An arginine, with a phenylalanine right beside it, sat in a loop of the target, a perlucin-like protein from Sabethini mosquitoes. The binder was a nanobody. Every structure and binding call below came from computation, and none was measured.

Target sequence: MHFTVYLSSLLLLAITSFGQNGIPFNVGRFNKYVVINNRVNYFEAWRGCQYYGQQLASITTREENEILRELLDMPEHANHTYWIAGTDVGRKGSWIWITNNEPVVLFTNWGHVGPDMSQRQNCMTVGRFADDRTMWDDVECDQNMYFICERIPRKPIRYVS

Starting nanobody: QVQLVESGGGLVQAGGSLRLSCAASGFTLSDKDTYWYRQAPGKEREWVAAIRKGDGRTRYADSVKGRFTISRDNAKNTVYLQMNSLKPEDTAVYYCNVIDLKGNGDLINYWGQGTQVTVSA

Structure prediction before any mutation:
């Protein structure tokens, strides 16, 4: 199932929206993230997002973090933690986003104590910290938690010539 | 039953010191990250300091670095906040916080009742 906003109407209006002065061309407010209320371990969450044609959420910019905050601040999402795509299972201390295999270095949002090198906590969650639910926490990957998927942008056809 | 009880607040002149205590019962503080938060009237609650489970590594908000020290006494199951060089801006109710993360991802927030710190100019 795709949560992609139908941009075909927006494509026609995108031509006219460049002509509609005062309306910013802004994609930062679409529903990029979705909560999945099925308690599973990290790897099952990773596969679970793929089952829906989505991927485990990565948070790579401040703008994405604000979209996530709006989601997590909804009352129905309170009092839970959620898997997101960060992990250092492959090499302790070397965090990556499993969804794009990129290092977690440009944007970071670790919680107040940061990840623990001396623990078996290799998988990333959000929702633990009362003052900012978007802050990241490292936990053991085999705990059963709800998870957050992100919609995969529609991909152009790749050419081989 | 889990309980957190803060104590040590009071009225102090600017430049003075106070030591806050957070005594826990019903669980072992060295097994949990422990946080101090504060809330001034009309303001959002803000994080002040944290001490990590196990190794006791500490972190501080920028506004209190160098002035406040968080510590843990495992034998007394108590976390302290030593507050030095106090400023009127430090006036707030101070809360001890532990978050119990269940294996199913549910959270139980444990807060103490809060202790008032008032710093007069």
């Amino acid at each position: 199932m795709h949560f992609t906003v139908y941009l075909s109407s927006l494509l026609l209006l995108a031509i006219t929206s460049f002509g509609q002065n005062g309306i910013p061309f802004n994609v930062g407010r679409f529903n990029k993230y979705v909560v999945i209320n099925n308690r599973v371990n990290y790897f099952e969450a990773w596969r679970g997002c793929q089952y829906y044609g989505q991927q485990l959420a990565s948070i790579t910019t401040r703008e994405e973090n604000e979209i996530l905050r709006e989601l997590l601040d909804m009352p129905e999402h309170a009092n839970h933690t959620y898997w997101i795509a960060g992990t250092d299972v492959g090499r302790k201390g070397s965090w990556i986003w499993i969804t794009n295999n990129e290092p977690v270095v440009l944007f970071t949002n670790w919680g107040h104590v940061g990840p623990d090198m001396s623990q078996r906590q290799n998988c990333m969650t959000v929702g633990r910290f009362a003052d900012d639910r978007t802050m990241w926490d490292d936990v053991e990957c085999d705990q059963n938690m709800y998870f957050i998927c992100e919609r995969i942008p529609r991909k152009p056809i790749r050419y081989v010539s | 039953q889990v309980q957190l009880v803060e104590s040590g607040g009071g009225l102090v002149q600017a430049g003075g010191s106070l030591r806050l205590s957070c005594a826990a019962s019903g669980f072992t503080l060295s097994d949990k990250d422990t946080y101090w938060y504060r809330q001034a009237p009309g303001k959002e609650r803000e994080w002040v300091a944290a001490i990590r489970k196990g190794d006791g590594r500490t972190r501080y908000a920028d506004s209190v670095k160098g002035r406040f020290t968080i510590s843990r006494d495992n034998a007394k199951n108590t976390v302290y906040l030593q507050m030095n060089s106090l400023k009127p801006e430090d006036t707030a109710v101070y809360y001890c916080n532990v978050i119990d993360l269940k294996g199913n991802g549910d959270l139980i927030n444990y807060w103490g009742q809060g202790t008032q710190v008032t710093v007069s100019a």

That arginine was the target's R128. Numbering is sequential along each chain and follows no antibody scheme. Each mutant was made from the parent sequence, meaning the best design up to that point.

## Mutant 1: Y35Q/G103Q/N104Y

These mutations changed one CDR1 and two CDR3 residues in a starting nanobody that could not be placed reliably on the target. The predicted verdict was a loss. The mutant had no dependable placement either, so contacts could not explain it.

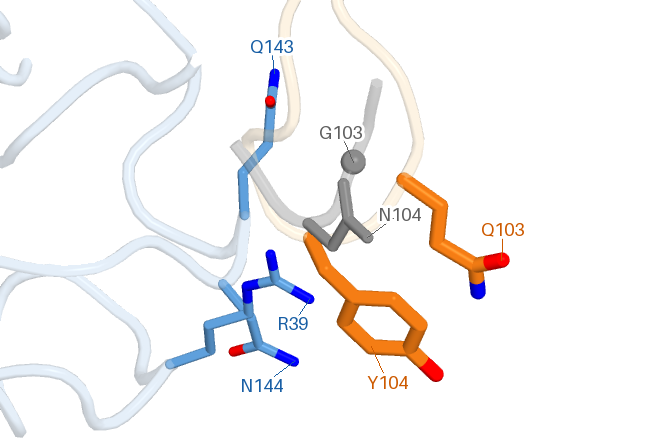
Binder mutations N104Y and G103Q near target R39, Q143 and N144, with old side chains gray, new ones orange and target residues blue. Throughout, dashed lines are the polar contacts of just the one model drawn; only those that persist from model to model count as bonds in the text.

## Mutant 2: I99N/L101F/L107Q

Three aliphatic CDR3 residues, none with assignable contacts, were replaced. Affinity was estimated to be higher than the parent's, and this became the parent sequence.

N99 hydrogen-bonded with target R128, while F101 rested against target V139, Q143 and M145. Q107 met target N79 and bonded to the backbone of G127 and R128. An aromatic ring on a largely nonpolar patch and amides paired with backbone plausibly helped, though their contributions could not be separated.

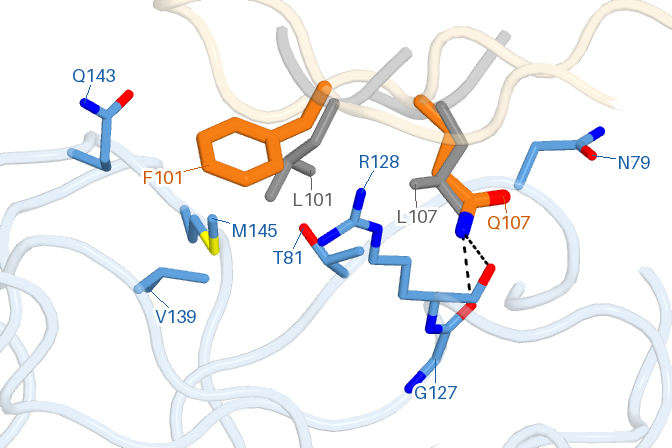
Binder L107Q and L101F with target N79, G127, R128, V139 and M145.

## Mutant 3: D33L

D33 in CDR1 formed a salt bridge with target R128. Next to the parent, D33L was predicted to bind worse. It no longer docked convincingly, suggesting that this parent relied on the charge pair.

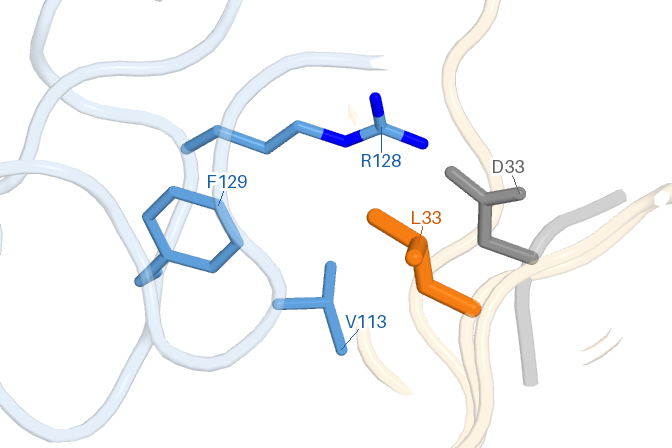
Binder D33L with target V113, R128 and F129.

## Mutant 4: L29F/D55N/R57S/R59G

L29 in CDR1 had no lasting contact. In CDR2, D55 sat near the target's like-charged D116, R57 grazed target V113 and P115, and R59 leaned on target H112. The computed verdict was a gain, and all four mutations were kept.

N55 hydrogen-bonded to target S118, S57 and G59 made only glancing contacts, and F29 stayed unengaged. Binder R52 gained salt bridges to target D137 and D138, despite nearing R128. Less repulsion and less bulk may have let CDR2 settle.

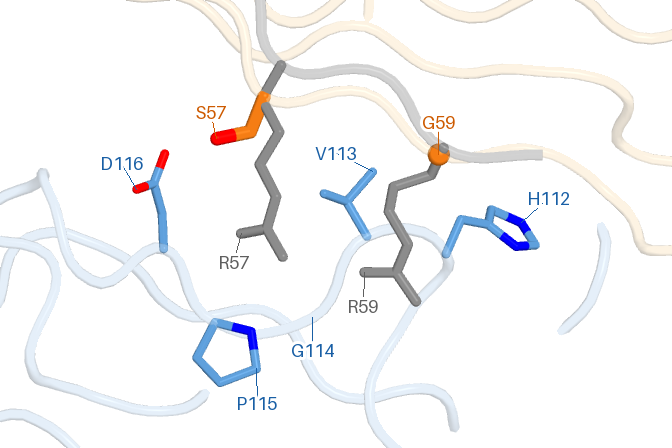
Binder R59G and R57S along target H112 through D116.

## Mutant 5: D33N/Y35F/S57Q

D33 paired with target R128, Y35 lay against target F129, and S57 brushed target V113 and D116. The mutant's estimated affinity was below the parent's. F35 contacted target H112 and F129, and Q57 bonded to the V113 backbone, but N33 only skimmed R128 and D137. Losing the salt bridge probably outweighed the additions.

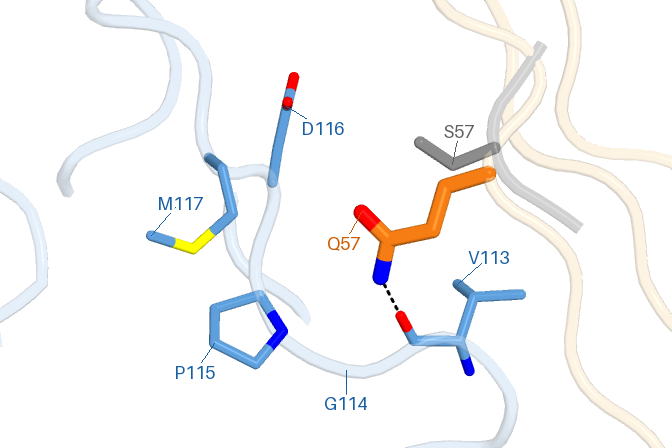
Binder S57Q beside target V113 through M117.

## Mutant 6: Y35D/N99E/D100S/G105S

Y35 contacted target F129 and N99 hydrogen-bonded with target R128, while D100 and G105 touched the target only lightly. Against the parent, modelled binding was worse.

D35 and E99 both formed salt bridges with R128, but the hydrogen bonds at 99 and the ring packing at 35 disappeared, and E99 approached target D137. Acids added near this arginine may have paid a price for its acidic neighbour.

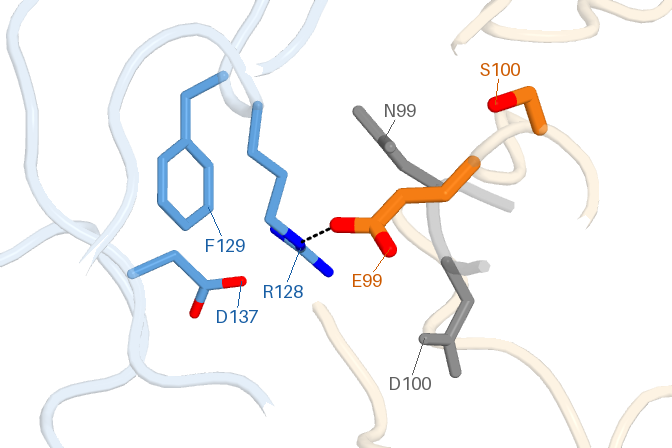
Binder N99E and D100S with target R128, F129 and D137.

## Mutant 7: N99H/F101W/G105S

N99 bonded with target R128, F101 nestled among target T81, R128, V139 and M145, and G105 grazed target Q143 through M145. The prediction came back as a loss. H99 still bonded to R128, but without the backbone links, W101 lost T81, and S105 made only faint contacts. The larger rings may have fitted less well.

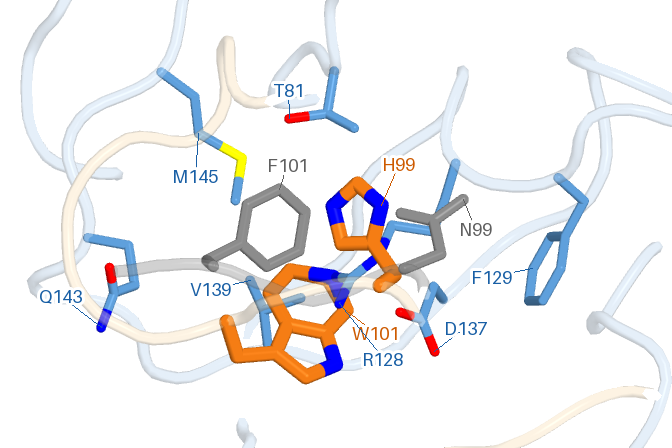
Binder F101W and N99H with target T81, R128, V139 and M145.

## Mutant 8: N99I/D106S/Q107F

N99 held target R128, D106 formed a salt bridge with target R39, and Q107 lightly touched target N79 through T81 and R128. Affinity was estimated to be far lower than the parent's. No reliable binding arrangement remained. Stripping several polar groups from CDR3 at once likely mattered, but no single mutation could be blamed.

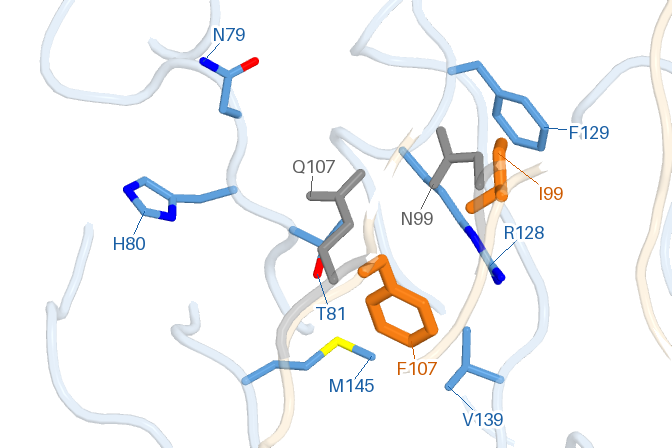
Binder Q107F and N99I with target N79, H80, T81, R128 and F129.

## Mutant 9: K53W

K53 in CDR2 only just reached target Q119, Q121 and E140. Compared with the parent, K53W was predicted to bind better, and it was carried forward.

W53 made no persistent contact, so the benefit was presumably indirect. Binder N55, G105 and D106 gained hydrogen bonds to target D116, T81 and Y146 respectively, while binder R52 let go of target Q121 and D138.

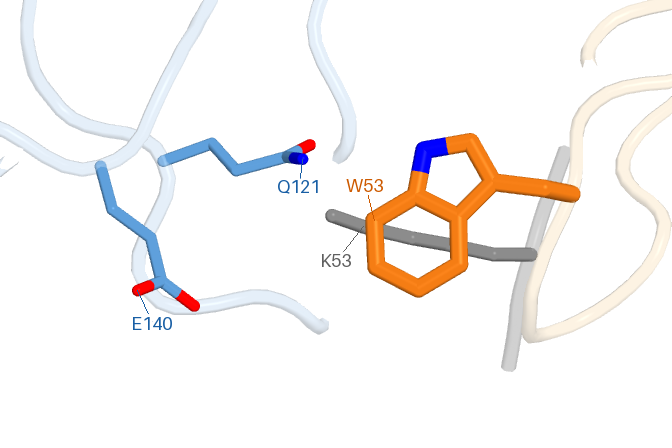
Binder K53W with target Q121 and E140.

## Mutant 10: N55Y

N55 hydrogen-bonded to target D116. The computed verdict on tyrosine there was a loss. Y55 found no steady partner, and although binder R52 regained target D138, a small polar group seemed better suited to reaching D116.

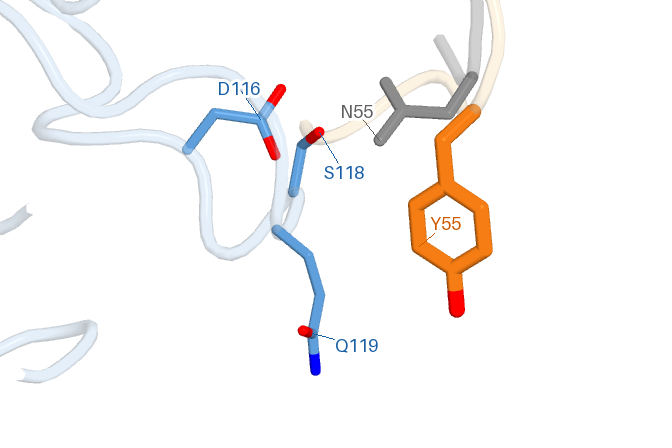
Binder N55Y with target D116, S118 and Q119.

## Mutant 11: D33L/Y35T/N99I

D33 and N99 both made polar contacts with target R128, and Y35 lay against target H112 and F129. Estimated affinity was far higher than the parent's, making this the new parent sequence.

L33 and I99 both pressed against F129, with I99 also reaching target A130, while T35 merely brushed H112. Binder D31 took over the R128 salt bridge. D33L and N99I had each appeared in losing mutants, so context mattered. Perhaps shrinking residue 35 made room for a hydrophobic pair around F129 while D31 satisfied the charge.

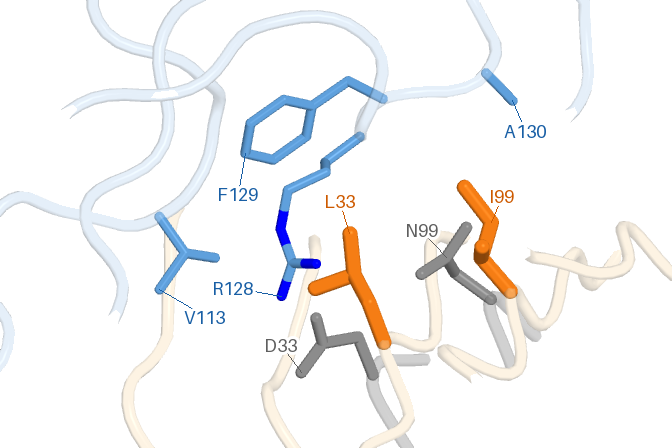
Binder N99I and D33L with target V113, R128, F129 and A130.

## Mutant 12: G59R

G59 grazed target H112 and V113, and this mutation restored the original arginine. Next to the parent, it was expected to bind far worse. R59 contacted both residues more fully, but binder R52 lost its hydrogen bond to the V113 backbone. The added bulk may have displaced a more valuable interaction.

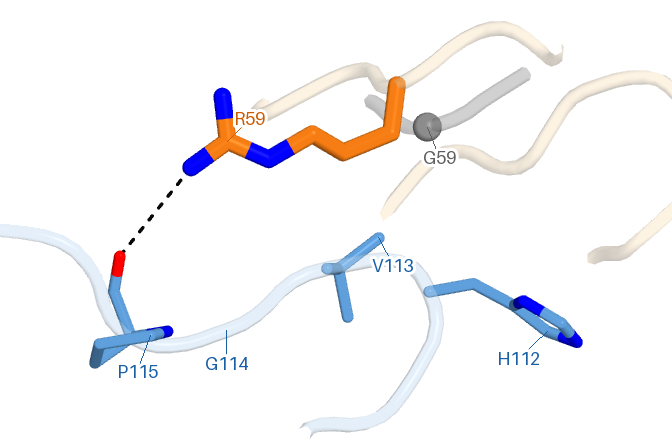
Binder G59R beside target H112 through P115.

## Mutant 13: R52P

R52 lay on target V113, bonded to its backbone and formed a salt bridge with target D137. The predicted verdict was a large loss. The nanobody could no longer be placed with confidence. Proline offers neither charge nor a hydrogen-bond donor, and it may also have distorted CDR2.

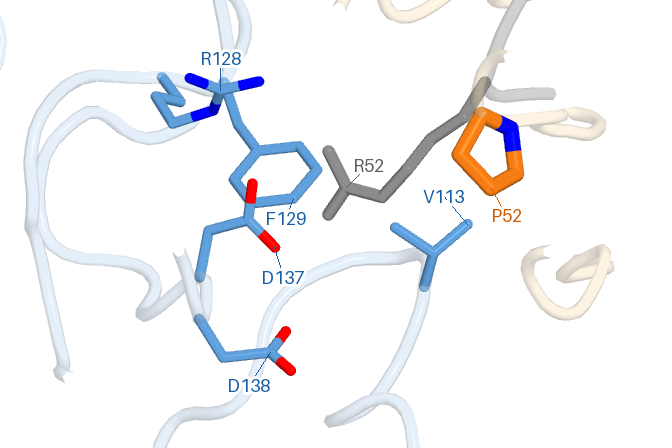
Binder R52P with target V113, R128, D137 and D138.

## Mutant 14: D31E/N55S/G59N/F101H

D31 paired with target R128 and F101 rested on it, while N55 bonded to target D116 and G59 skimmed target H112 and V113. Affinity was estimated to fall far below the parent's.

S55 kept the D116 bond, N59 bonded to the H112 backbone, and H101 traded packing on R128 for a hydrogen bond. E31 lost the salt bridge and sat near target E140. That repulsion was a plausible cause, though it was not tested alone.

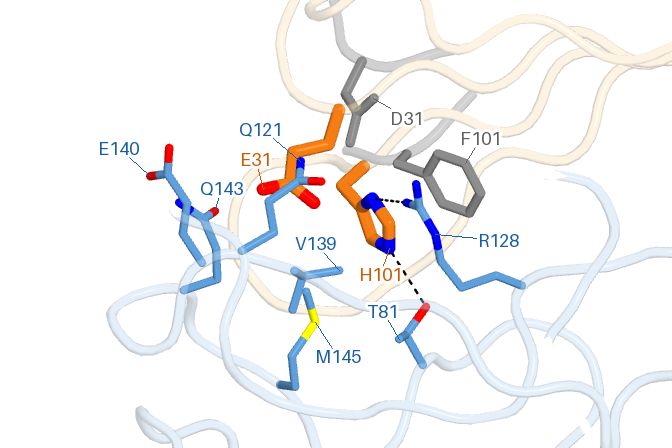
Binder F101H and D31E with target R128, V139, E140 and M145.

## Mutant 15: L33D

L33 sat against target F129, and this mutation put the starting aspartate back. Relative to the parent, predicted binding was far worse. D33 ended up near target D137 without recovering R128, and binder D31 lost its own bridge to R128. This single change supported a real preference for leucine over aspartate in the remodelled interface.

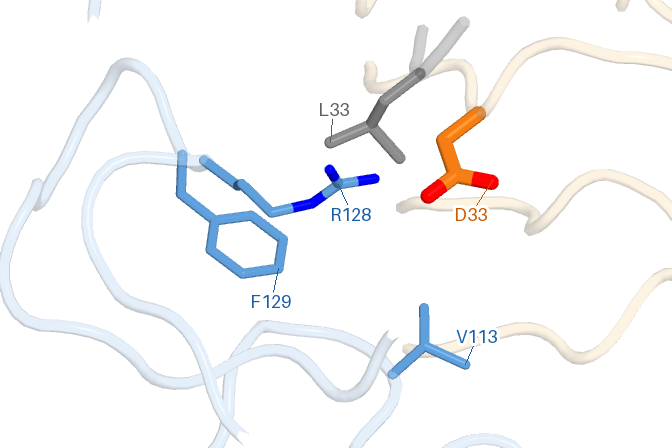
Binder L33D with target V113, R128 and F129.

## Mutant 16: S57M

S57 hydrogen-bonded to target D116. The computed verdict on methionine was neutral, so the parent stayed. M57 lay across target V113 and D116, apparently exchanging a hydrogen bond for packing of similar worth.

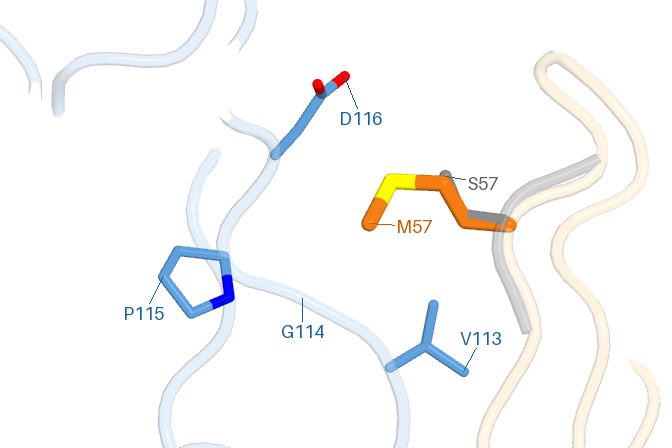
Binder S57M beside target V113 through D116.

## What the predictions favored

The best design was mutant 11, predicted to bind far better than the start. It carried L29F/D33L/Y35T/K53W/D55N/R57S/R59G/L101F/L107Q, with position 99 back at isoleucine.

Final nanobody: QVQLVESGGGLVQAGGSLRLSCAASGFTFSDKLTTWYRQAPGKEREWVAAIRWGNGSTGYADSVKGRFTISRDNAKNTVYLQMNSLKPEDTAVYYCNVIDFKGNGDQINYWGQGTQVTVSA

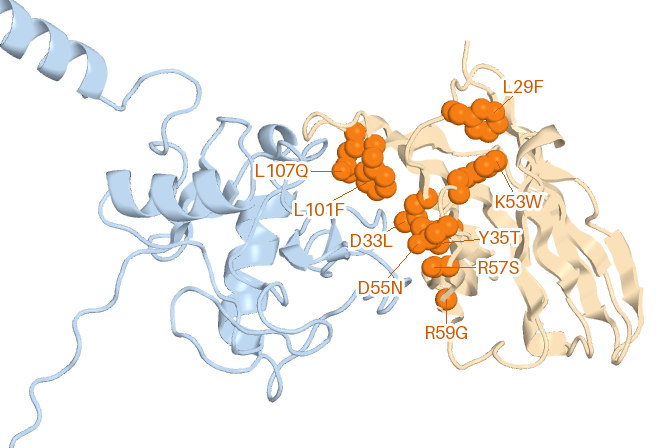
The final complex, with the target pale blue, the binder pale orange and side chains that differ from the start as orange spheres.

The predictions favored a binder built around the target's R128 and F129. R128 took an aspartate at binder position 31 and a phenylalanine at 101, while F129 took aliphatic side chains at 33 and 99, alongside a small residue at 35.

In CDR2, they favored arginine at 52 for target D137 and the V113 backbone, a small hydrogen-bonding residue at 55 for target D116, and glycine at 59. Position 57 accepted serine or methionine. In CDR3, D106 paired with target R39 and Q107 bonded to target N79, T81 and G127, though neither was varied alone. Framework Y37 and W47 met target D131 and H112 and were never mutated.

Once that interface had formed, the predictions disfavored an acid at 33, proline at 52 and arginine at 59. Tyrosine at 55 had fared poorly earlier, and mutants that put new acids near the target's D137 or E140 also lost ground.